# Editing a nanobody against a ParE-like toxin domain

The starting design was a 124-residue nanobody modelled against a bacterial ParE-like toxin domain-containing protein.

Target sequence: MIGKTHRRFWKAFEKLPVPIQNLAREKYALWKRDPFHPSLRFEERRNGICVVRIGTGYRAIGSREGDIIVWFWIGTHEEYNRFRF

Starting binder: EVQLVESGGGVVQPGGSLRLSCAASGFTSDFSIWYWYRQAAGIERELIASIIDDDITNYADSVKGRFTISRDNSENTMYLQMNSLRAEDTGLYYCVKKVILIISGGPFIAPNHWGQGTLVTVSS

Predicted starting complex, target first:
């Protein structure tokens, strides 16, 4: 499984607290090695939408296109709960 | 209202080429994923190519190396260049768009928008 990041992901990432930025980098590295590691809580929802957990308070969202996942958003758990999937 | 209009279908001999176009009108978003699907008679729709913005492409194995998807952001148009066509490529070709709005409070993912299709017939 190949990961790519959209420019909008990095724009959202840059607004996060530095400790969360560091955690997100660590979790992305883990995802590339072992996308099904339990700590990631990696899930594929309807319409190819993928979600991973970044600590207890944050989530990242991507879109699966074949063997590629394009990560396009990161933000708080509260923001994530407002999505329609 | 988003509308997708496919064009460029027709009848062509095996080994020939066609270029399909899909023009979008209505609401546009900062981030979208475009697809070409095809459907032969009596068979489920097949995803054959996708493009994210104008950069990241993906292809089904059945068309890889023969078909090329592309987009013109300035024209809100997607293309499918089909080369080395085979009888098995005959079918109704659909343009499909997934719209993702990135707004305050997080992304909103709308249902996919489908065109009405353009017919491609490959016959000797």
């Amino acid at each position: 499984m190949i990961g790519k990041t959209h420019r909008r992901f990095w724009k959202a990432f840059e607004k996060l607290p530095v400790p969360i930025q560091n955690l997100a980098r660590e979790k992305y590295a883990l995802w590339k090695r072992d996308p099904f590691h339990p700590s990631l809580r990696f899930e594929e929802r309807r319409n190819g939408i993928c979600v991973v957990r970044i600590g207890t308070g944050y989530r990242a969202i991507g879109s699966r296109e074949g063997d590629i996942i394009v990560w396009f958003w990161i933000g708080t758990h509260e923001e994530y709960n407002r999505f329609r999937f | 209202e988003v509308q997708l209009v496919e064009s460029g279908g027709g009848v062509v001999q095996p080994g020939g080429s066609l270029r399909l176009s899909c023009a979008a009108s209505g609401f546009t978003s900062d981030f979208s994923i475009w697809y070409w699907y095809r459907q032969a008679a009596g068979i489920e729709r097949e995803l054959i190519a996708s493009i994210i913005d104008d950069d990241i492409t993906n292809y089904a194995d059945s068309v890889k190396g023969r078909f090329t998807i592309s987009r013109d952001n300035s024209e809100n148009t997607m293309y499918l260049q089909m080369n080395s066509l085979r009888a098995e490529d005959t079918g109704l070709y659909y343009c499909v768009k997934k719209v993702i709005l990135i707004i305050s409070g997080g992304p909103f993912i709308a249902p996919n928008h489908w065109g009405q299709g353009t017919l491609v017939t490959v016959s000797s």

All structures were computed, and every binding verdict came from a prediction about the interface, not a measurement. Numbering is sequential along each chain and follows no antibody scheme.

The binder sat mainly on the target's strands. In CDR1, Asp30 paired with target Arg8, and Phe31 lay against target His6 and Phe72. CDR2 covered target Val70 with Ile52 and Ile56. In CDR3, Lys98 formed a salt bridge with target Glu65, while Ile100, Pro107 and Ile109 met a hydrophobic surface made of target Ile49, Phe72, Trp73 and Phe83.

Each step edited the best design so far, called the parent.

## Step 1: Pro107 to Thr

Binder Pro107, in CDR3, rested on target Trp73 and Phe83. Compared with the parent, threonine produced equivalent predicted binding. Thr107 kept only the Phe83 contact, suggesting that Trp73 contributed little in this pose. The edit was not kept.

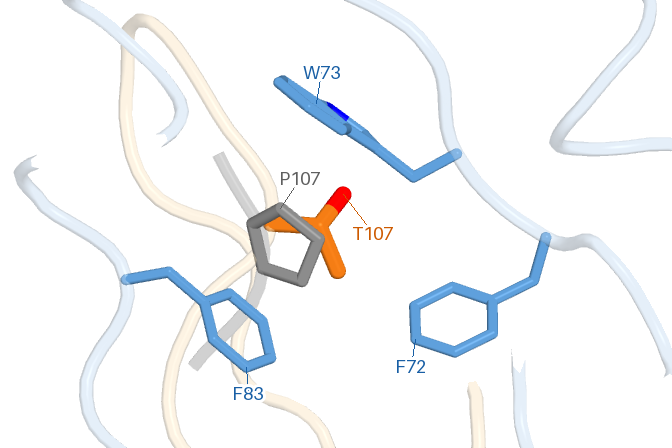
Pro107 to Thr, with the old side chain gray, the new one orange, and target Phe72, Trp73 and Phe83 blue. Throughout, dashed lines are the polar contacts of just the one model drawn; the discussion ignores those that don't recur across predictions.

## Step 2: Ile52 to Lys

Binder Ile52, in CDR2, lay against target Val70. With lysine, predicted binding came out far weaker than for the parent, which was retained. The variant could not be placed reliably on the target, perhaps because burying a charge against valine is costly.

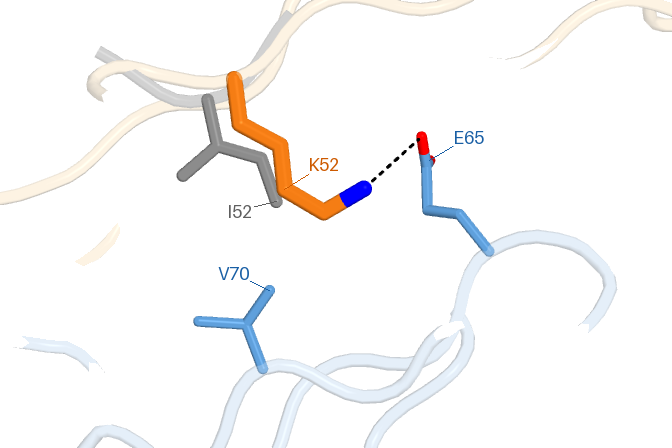
Ile52 to Lys beside target Glu65 and Val70.

## Step 3: Ile33 to Phe and Ser50 to Tyr

Binder Ile33 in CDR1 leaned on target Glu65, which Ser50 in CDR2 only grazed. The predicted binding verdict for the pair was steady. Both rings contacted Glu65, and Phe33 also reached target Ser63, but binder Asn58 lost its hydrogen bond to the Glu65 backbone. Gains and losses may have cancelled, and neither edit was kept.

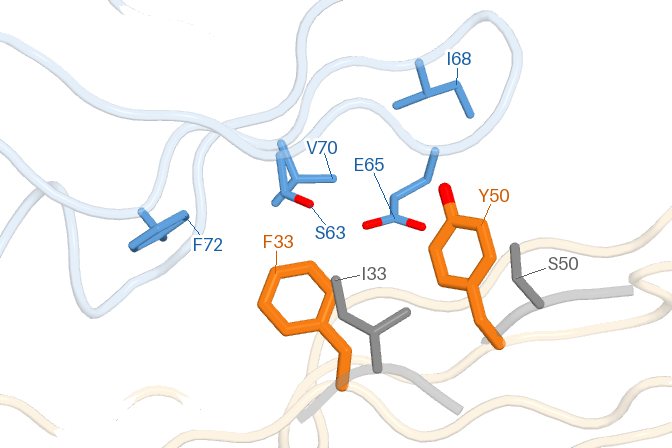
Ile33 to Phe and Ser50 to Tyr near target Ser63, Glu65 and Ile68.

## Step 4: Phe31 to Val and Gly105 to Val

Binder Phe31 touched target His6 and Phe72, while Gly105 in CDR3 skimmed target Glu79 and Arg82. The two valines made predicted binding essentially no different. Val31 traded Phe72 for target Arg8, plausibly an even exchange, and Val105 stayed peripheral. The parent stood.

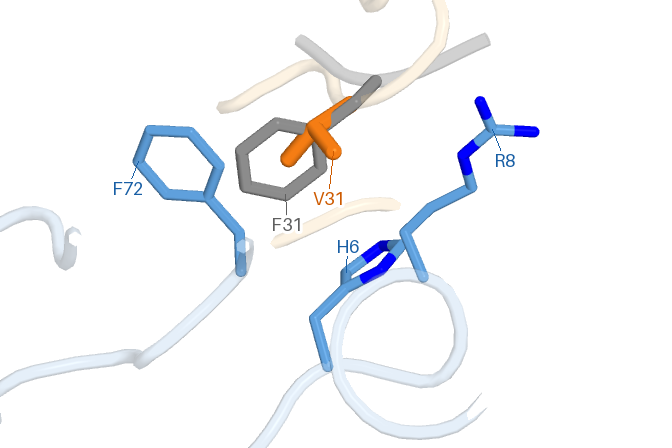
Phe31 to Val among target His6, Arg8 and Phe72.

## Step 5: Pro107 to Ile

Isoleucine replaced the binder proline that lay on target Trp73 and Phe83. Predicted affinity stayed level with the parent's. Ile107 kept both contacts and added target Phe72 and a backbone hydrogen bond with target Arg84. The contacts did not explain the lack of gain, and the edit was dropped.

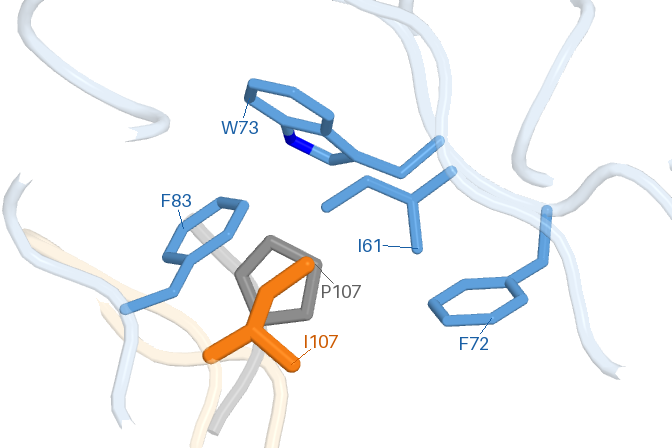
Pro107 to Ile with target Ile61, Phe72, Trp73 and Phe83.

## Step 6: Phe31 to Ile and Ala110 to Ser

Binder Phe31 met target His6 and Phe72, and Ala110 in CDR3 brushed target Asn47. Compared with the parent, these edits produced far tighter predicted binding, and both were carried forward.

Ile31 reached target His6, Arg8 and Phe72 together, while Ser110 had no lasting contact. The pose shifted: binder Ile33 met target Val70, framework Tyr37 hydrogen-bonded to target Glu65, and Lys98 bonded to the backbone of target Arg64. Binder Tyr35 and Asn58 lost their bonds to Glu65, and Ile56 left Val70. Isoleucine, smaller than phenylalanine but longer than valine, may have let the binder settle better, though neither edit was tested alone.

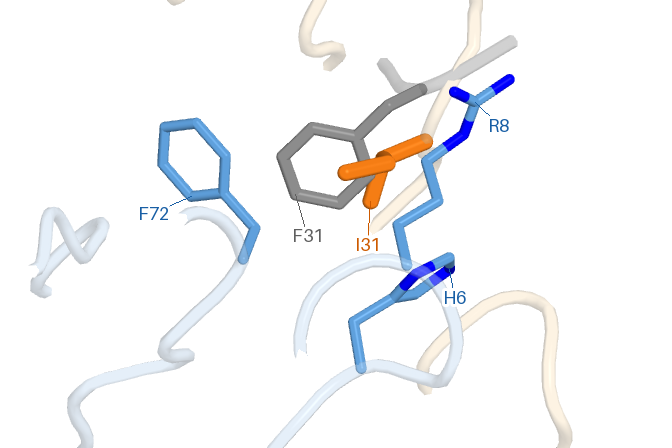
Phe31 to Ile among target His6, Arg8 and Phe72.

## Step 7: Gly105 to Gln and Ile109 to Tyr

Binder Gly105 now shared a backbone hydrogen bond with target Arg84, and Ile109 sat against target Ile49, Ser63 and Phe72. With both CDR3 edits, modelled binding came out weaker, so the parent remained. Those contacts survived, and Tyr109 added a hydrogen bond to the backbone of target Gly62. Crowding by the ring or loss of glycine's flexibility might have outweighed it.

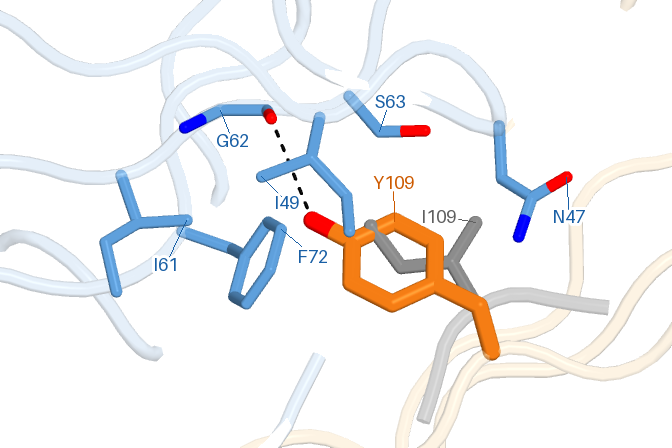
Ile109 to Tyr near target Ile49, Gly62, Ser63 and Phe72.

## Step 8: Lys98 to Tyr and Gly105 to Tyr

Binder Lys98 hydrogen-bonded to target Ser63 and the Arg64 backbone and paired with Glu65, while binder Gly105 bonded to target Arg84. The verdict was that predicted binding worsened, and the pair was discarded. Tyr105 preserved the backbone bond, but Tyr98 held only Ser63. Losing the positive charge beside Glu65 was a likely cost, although it was not isolated.

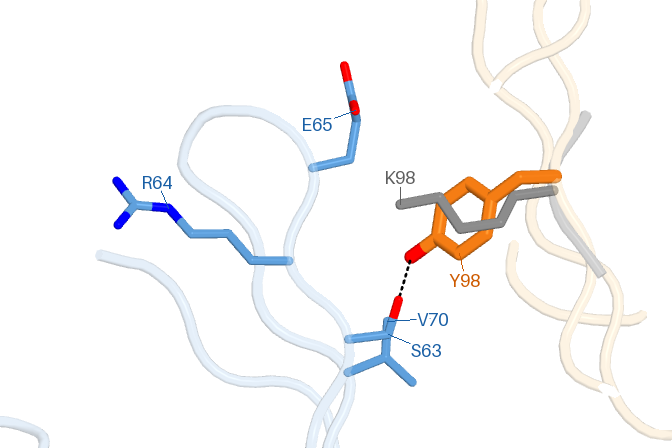
Lys98 to Tyr beside target Ser63, Arg64 and Glu65.

## Step 9: Ser50 to Met

Binder Ser50 scarcely reached target Ile68. Methionine made predicted binding stronger, and this variant became the parent. Met50 settled against Ile68, so its longer, flexible, nonpolar side chain probably filled space that serine had left open.

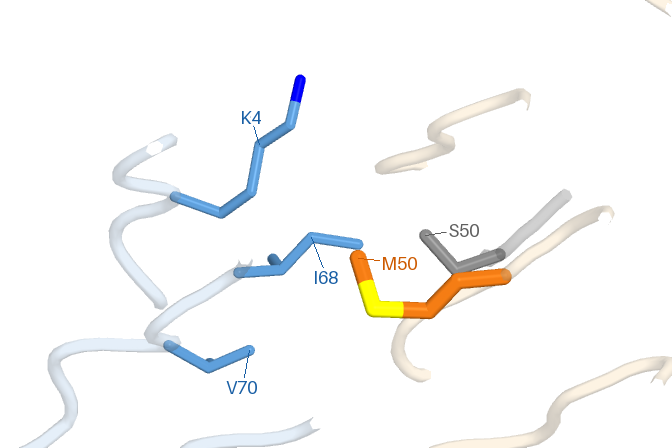
Ser50 to Met with target Lys4, Ile68 and Val70.

## Step 10: Ile31 to Met and Pro107 to Ile

Binder Ile31 touched target His6, Arg8 and Phe72, and Pro107 now lay on target Phe72, Phe83 and Phe85. Predicted affinity fell relative to the parent, which stayed. Ile107 kept the aromatic contacts, but Met31 lost Arg8, and binder Gly105 lost its bond to target Arg84. Either loss could have mattered.

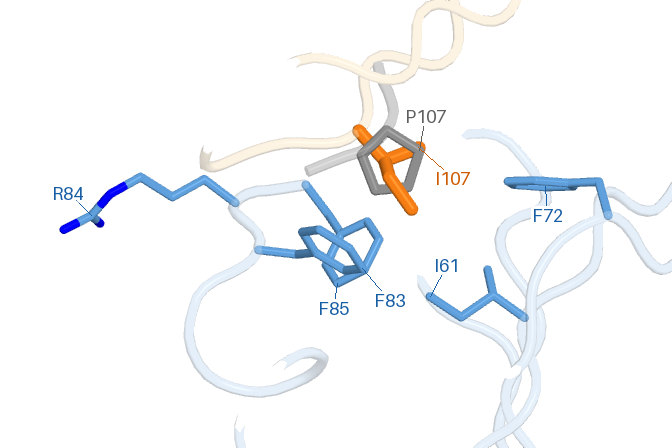
Pro107 to Ile near target Phe72, Phe83, Arg84 and Phe85.

## Step 11: Ile31 to Tyr and Lys98 to Glu

Binder Ile31 lay among target His6, Arg8 and Phe72, and Lys98 engaged target Ser63, Arg64 and Glu65. The edits produced far looser predicted binding than the parent's and were dropped. No dependable pose emerged to inspect. Glu98 would probably repel Glu65, and Tyr31 may also have been too bulky.

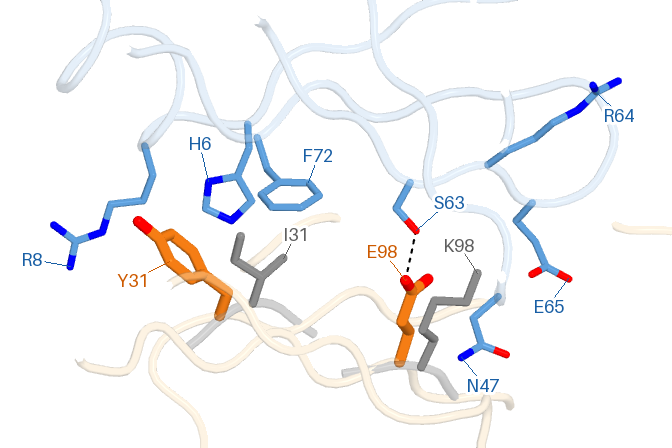
Ile31 to Tyr and Lys98 to Glu with target His6, Arg8, Glu65 and Phe72.

## Step 12: Ile52 to Val and Pro107 to Thr

Binder Ile52 contacted target Lys4 and Val70, and Pro107 contacted target Phe72, Phe83 and Phe85. With these edits, computed binding came out about equal to the parent's, and neither was adopted. Val52 lost Lys4, Thr107 lost Phe85, and binder Gly105 lost its backbone bond. New hydrogen bonds from binder Lys98 and Ile109 to target Asn47 may have compensated.

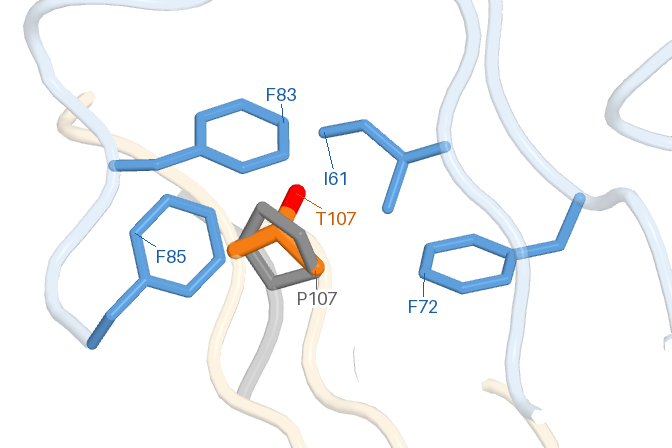
Pro107 to Thr beside target Phe72, Phe83 and Phe85.

## Step 13: Ile100 to Phe and Ile102 to Ser

Both of these binder CDR3 isoleucines pressed on target Phe72, and Ile102 also met target Arg8. The predicted binding verdict was much worse, leaving the parent in place. Phe100 still touched Phe72, but Ser102 made no stable contact, and binder Lys98 and Thr57 lost hydrogen bonds to target Ser63 and Lys4, respectively. Serine probably removed useful hydrophobic cover, while the larger ring may have displaced its neighbours.

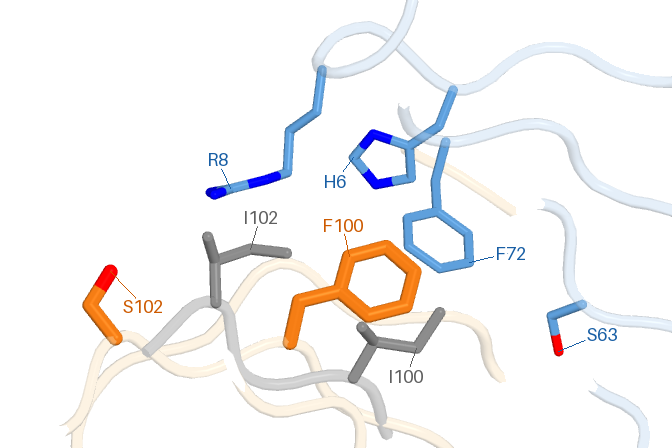
Ile100 to Phe and Ile102 to Ser near target Arg8, Ser63 and Phe72.

## Step 14: Ile31 to Met and Gly106 to Ile

Binder Ile31 touched target His6, Arg8 and Phe72, whereas Gly106 in CDR3 just grazed target Phe83. The edits made predicted binding weaker and were not kept. Ile106 made only glancing contacts. As in step 10, Met31 lost Arg8 and binder Gly105 lost its backbone bond, which cast suspicion on methionine without isolating it.

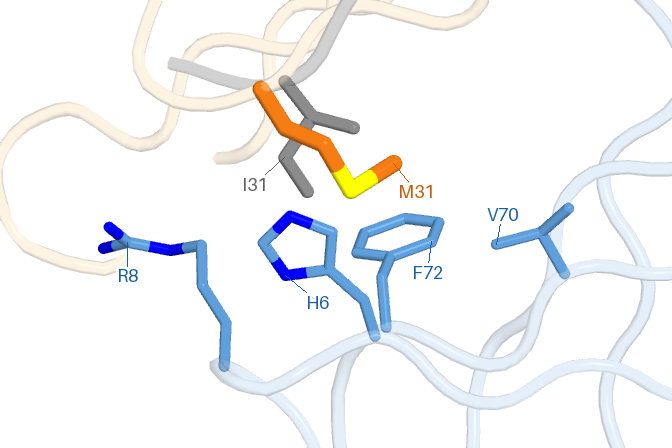
Ile31 to Met among target His6, Arg8, Val70 and Phe72.

## Step 15: Pro107 to Thr

Binder Pro107, lying on target Phe72, Phe83 and Phe85, was changed alone. Predicted affinity fell relative to the parent, so proline stayed. Thr107 lost Phe85, and the bond between binder Gly105 and target Arg84 disappeared. Proline's rigid ring may have supported both. The edit had been neutral in step 1 and alongside Val52 in step 12, so its cost appeared to depend on context.

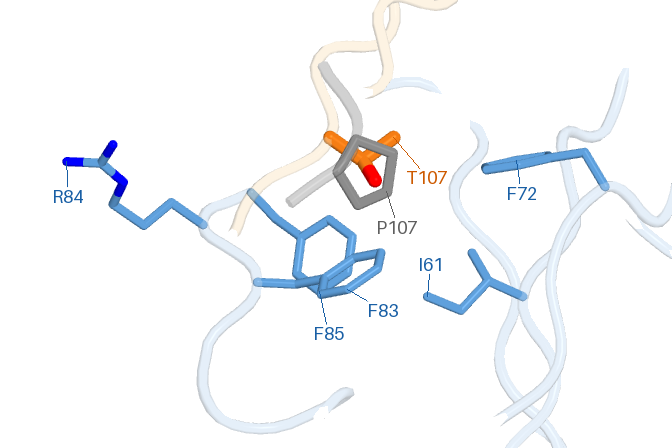
Pro107 to Thr with target Phe72, Phe83, Arg84 and Phe85.

## Step 16: Ile109 to Tyr

In this parent, binder Ile109 rested on target Ile49 and Phe72. Tyrosine produced looser modelled binding and was dropped. The ring added contacts with target Ser63 and Phe85, but binder Lys98 lost its bond to the backbone of target Arg64. The extra bulk may have disturbed that polar network.

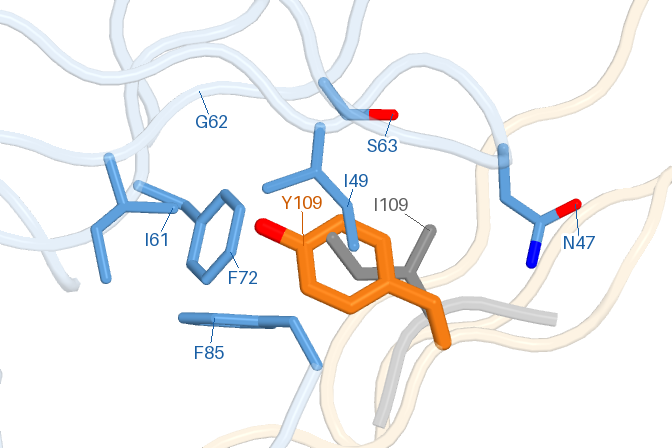
Ile109 to Tyr beside target Ile49, Ser63, Phe72 and Phe85.

## Step 17: Asn58 to Tyr and Phe108 to Tyr

Binder Asn58 in CDR2 touched target Lys4 and Ile68, while Phe108 in CDR3 had no persistent partner. With both tyrosines, predicted binding came out stronger, and the variant became the parent.

Tyr58 lay across target Ile2 and Ile68, and Tyr108 remained unengaged. Binder Met50 gained target Val70, and Asp54 met target His6 and hydrogen-bonded to the Arg7 backbone, though binder Ile52 and Ile102 lost target Lys4 and Arg8, respectively. An aromatic face covering two isoleucines seemed the likelier source of the gain, but the edits were not separated.

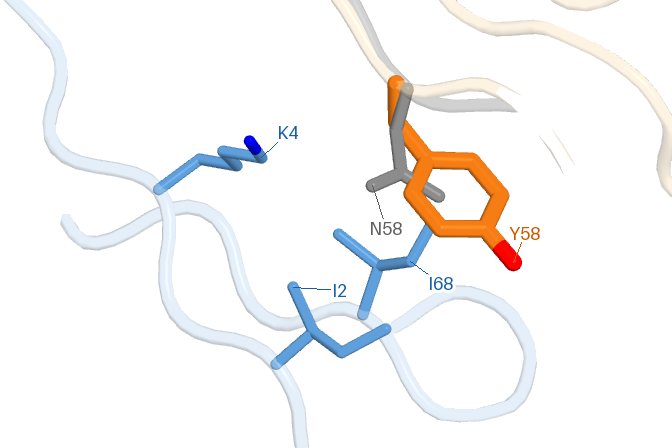
Asn58 to Tyr with target Ile2, Lys4 and Ile68.

## Step 18: Ile109 to His

Binder Ile109 contacted target Ile49, Ser63 and Phe72. The verdict for histidine was that predicted binding worsened sharply, and isoleucine stayed. His109 touched the same residues, while binder Asp54 lost its hold on target His6 and Arg7. A polar ring probably suited this largely hydrophobic site poorly, consistent with the tyrosine results.

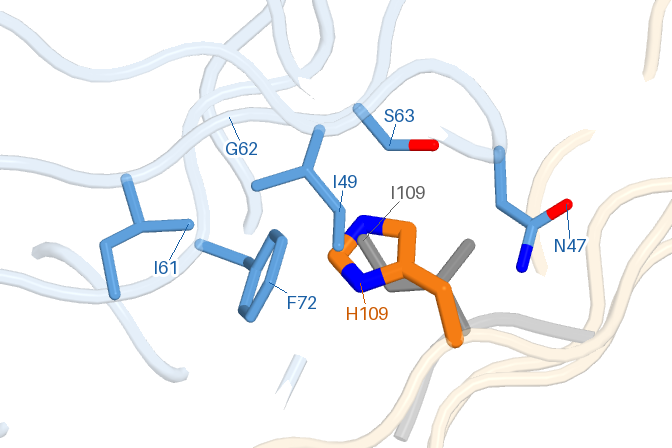
Ile109 to His near target Ile49, Ser63 and Phe72.

## Step 19: Asp54 to Gly and Gly106 to Gln

Binder Asp54 in CDR2 engaged target His6 and the Arg7 backbone, and Gly106 brushed target Phe83. The edits made predicted binding weaker and were discarded. Gln106 gained fuller contact with Phe83, but Gly54 had no consistent contact, and binder Met50, Lys98 and Ile102 also lost interactions. Removing the aspartate plausibly cost more than glutamine supplied.

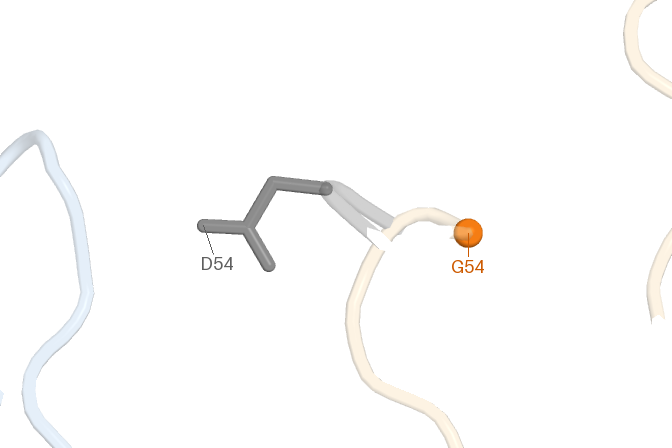
Asp54 to Gly, with the old binder overlaid on the new pose and no target residue near enough to draw.

## The final design

The best design came from step 17, and its predicted binding was far stronger than that of the start. It carried Phe31 to Ile, Ser50 to Met, Asn58 to Tyr, Phe108 to Tyr and Ala110 to Ser, and its interface was modelled with confidence.

Final binder: EVQLVESGGGVVQPGGSLRLSCAASGFTSDISIWYWYRQAAGIERELIAMIIDDDITYYADSVKGRFTISRDNSENTMYLQMNSLRAEDTGLYYCVKKVILIISGGPYISPNHWGQGTLVTVSS

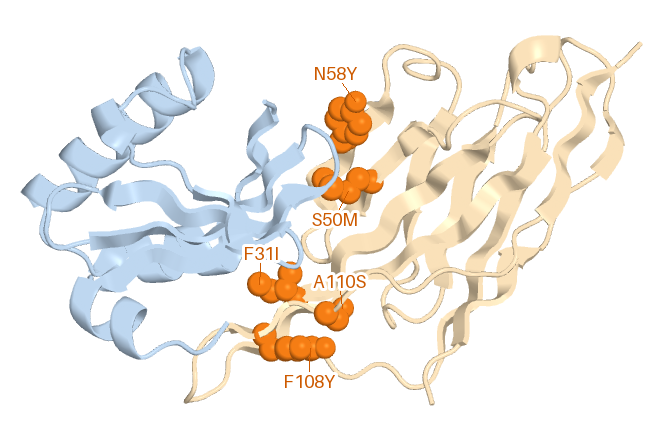
The whole final complex, with the target pale blue, the binder pale orange and side chains that differ from the start as orange spheres.

## What this target wants from a binder

The predictions favored aliphatic side chains around target Phe72, supplied by binder Ile31, Ile100, Ile102, Pro107 and Ile109. Ile31 also reached target His6 and Arg8, while Pro107 covered target Phe83 and Phe85 and appeared to position binder Gly105 for its backbone bond with target Arg84. In CDR2, they favored larger side chains with nonpolar surface: Met50 on target Ile68 and Val70, and probably Tyr58 on target Ile2 and Ile68.

The favored polar contacts centred on target Glu65, which took a positive charge from binder Lys98 and hydrogen bonds from Tyr37 and Asn112. Binder Asp30, Asp53 and Asp54 served the target stretch from His6 to Arg8.

The predictions argued against lysine at binder position 52 and polar rings at 109. Less directly, because the edits were paired, they argued against methionine at 31 and against giving up Lys98, Asp54 or the isoleucines at 100 and 102. Added contacts alone did not ensure better predicted binding, and side chains that matched the size and polarity of their site tended to fare best.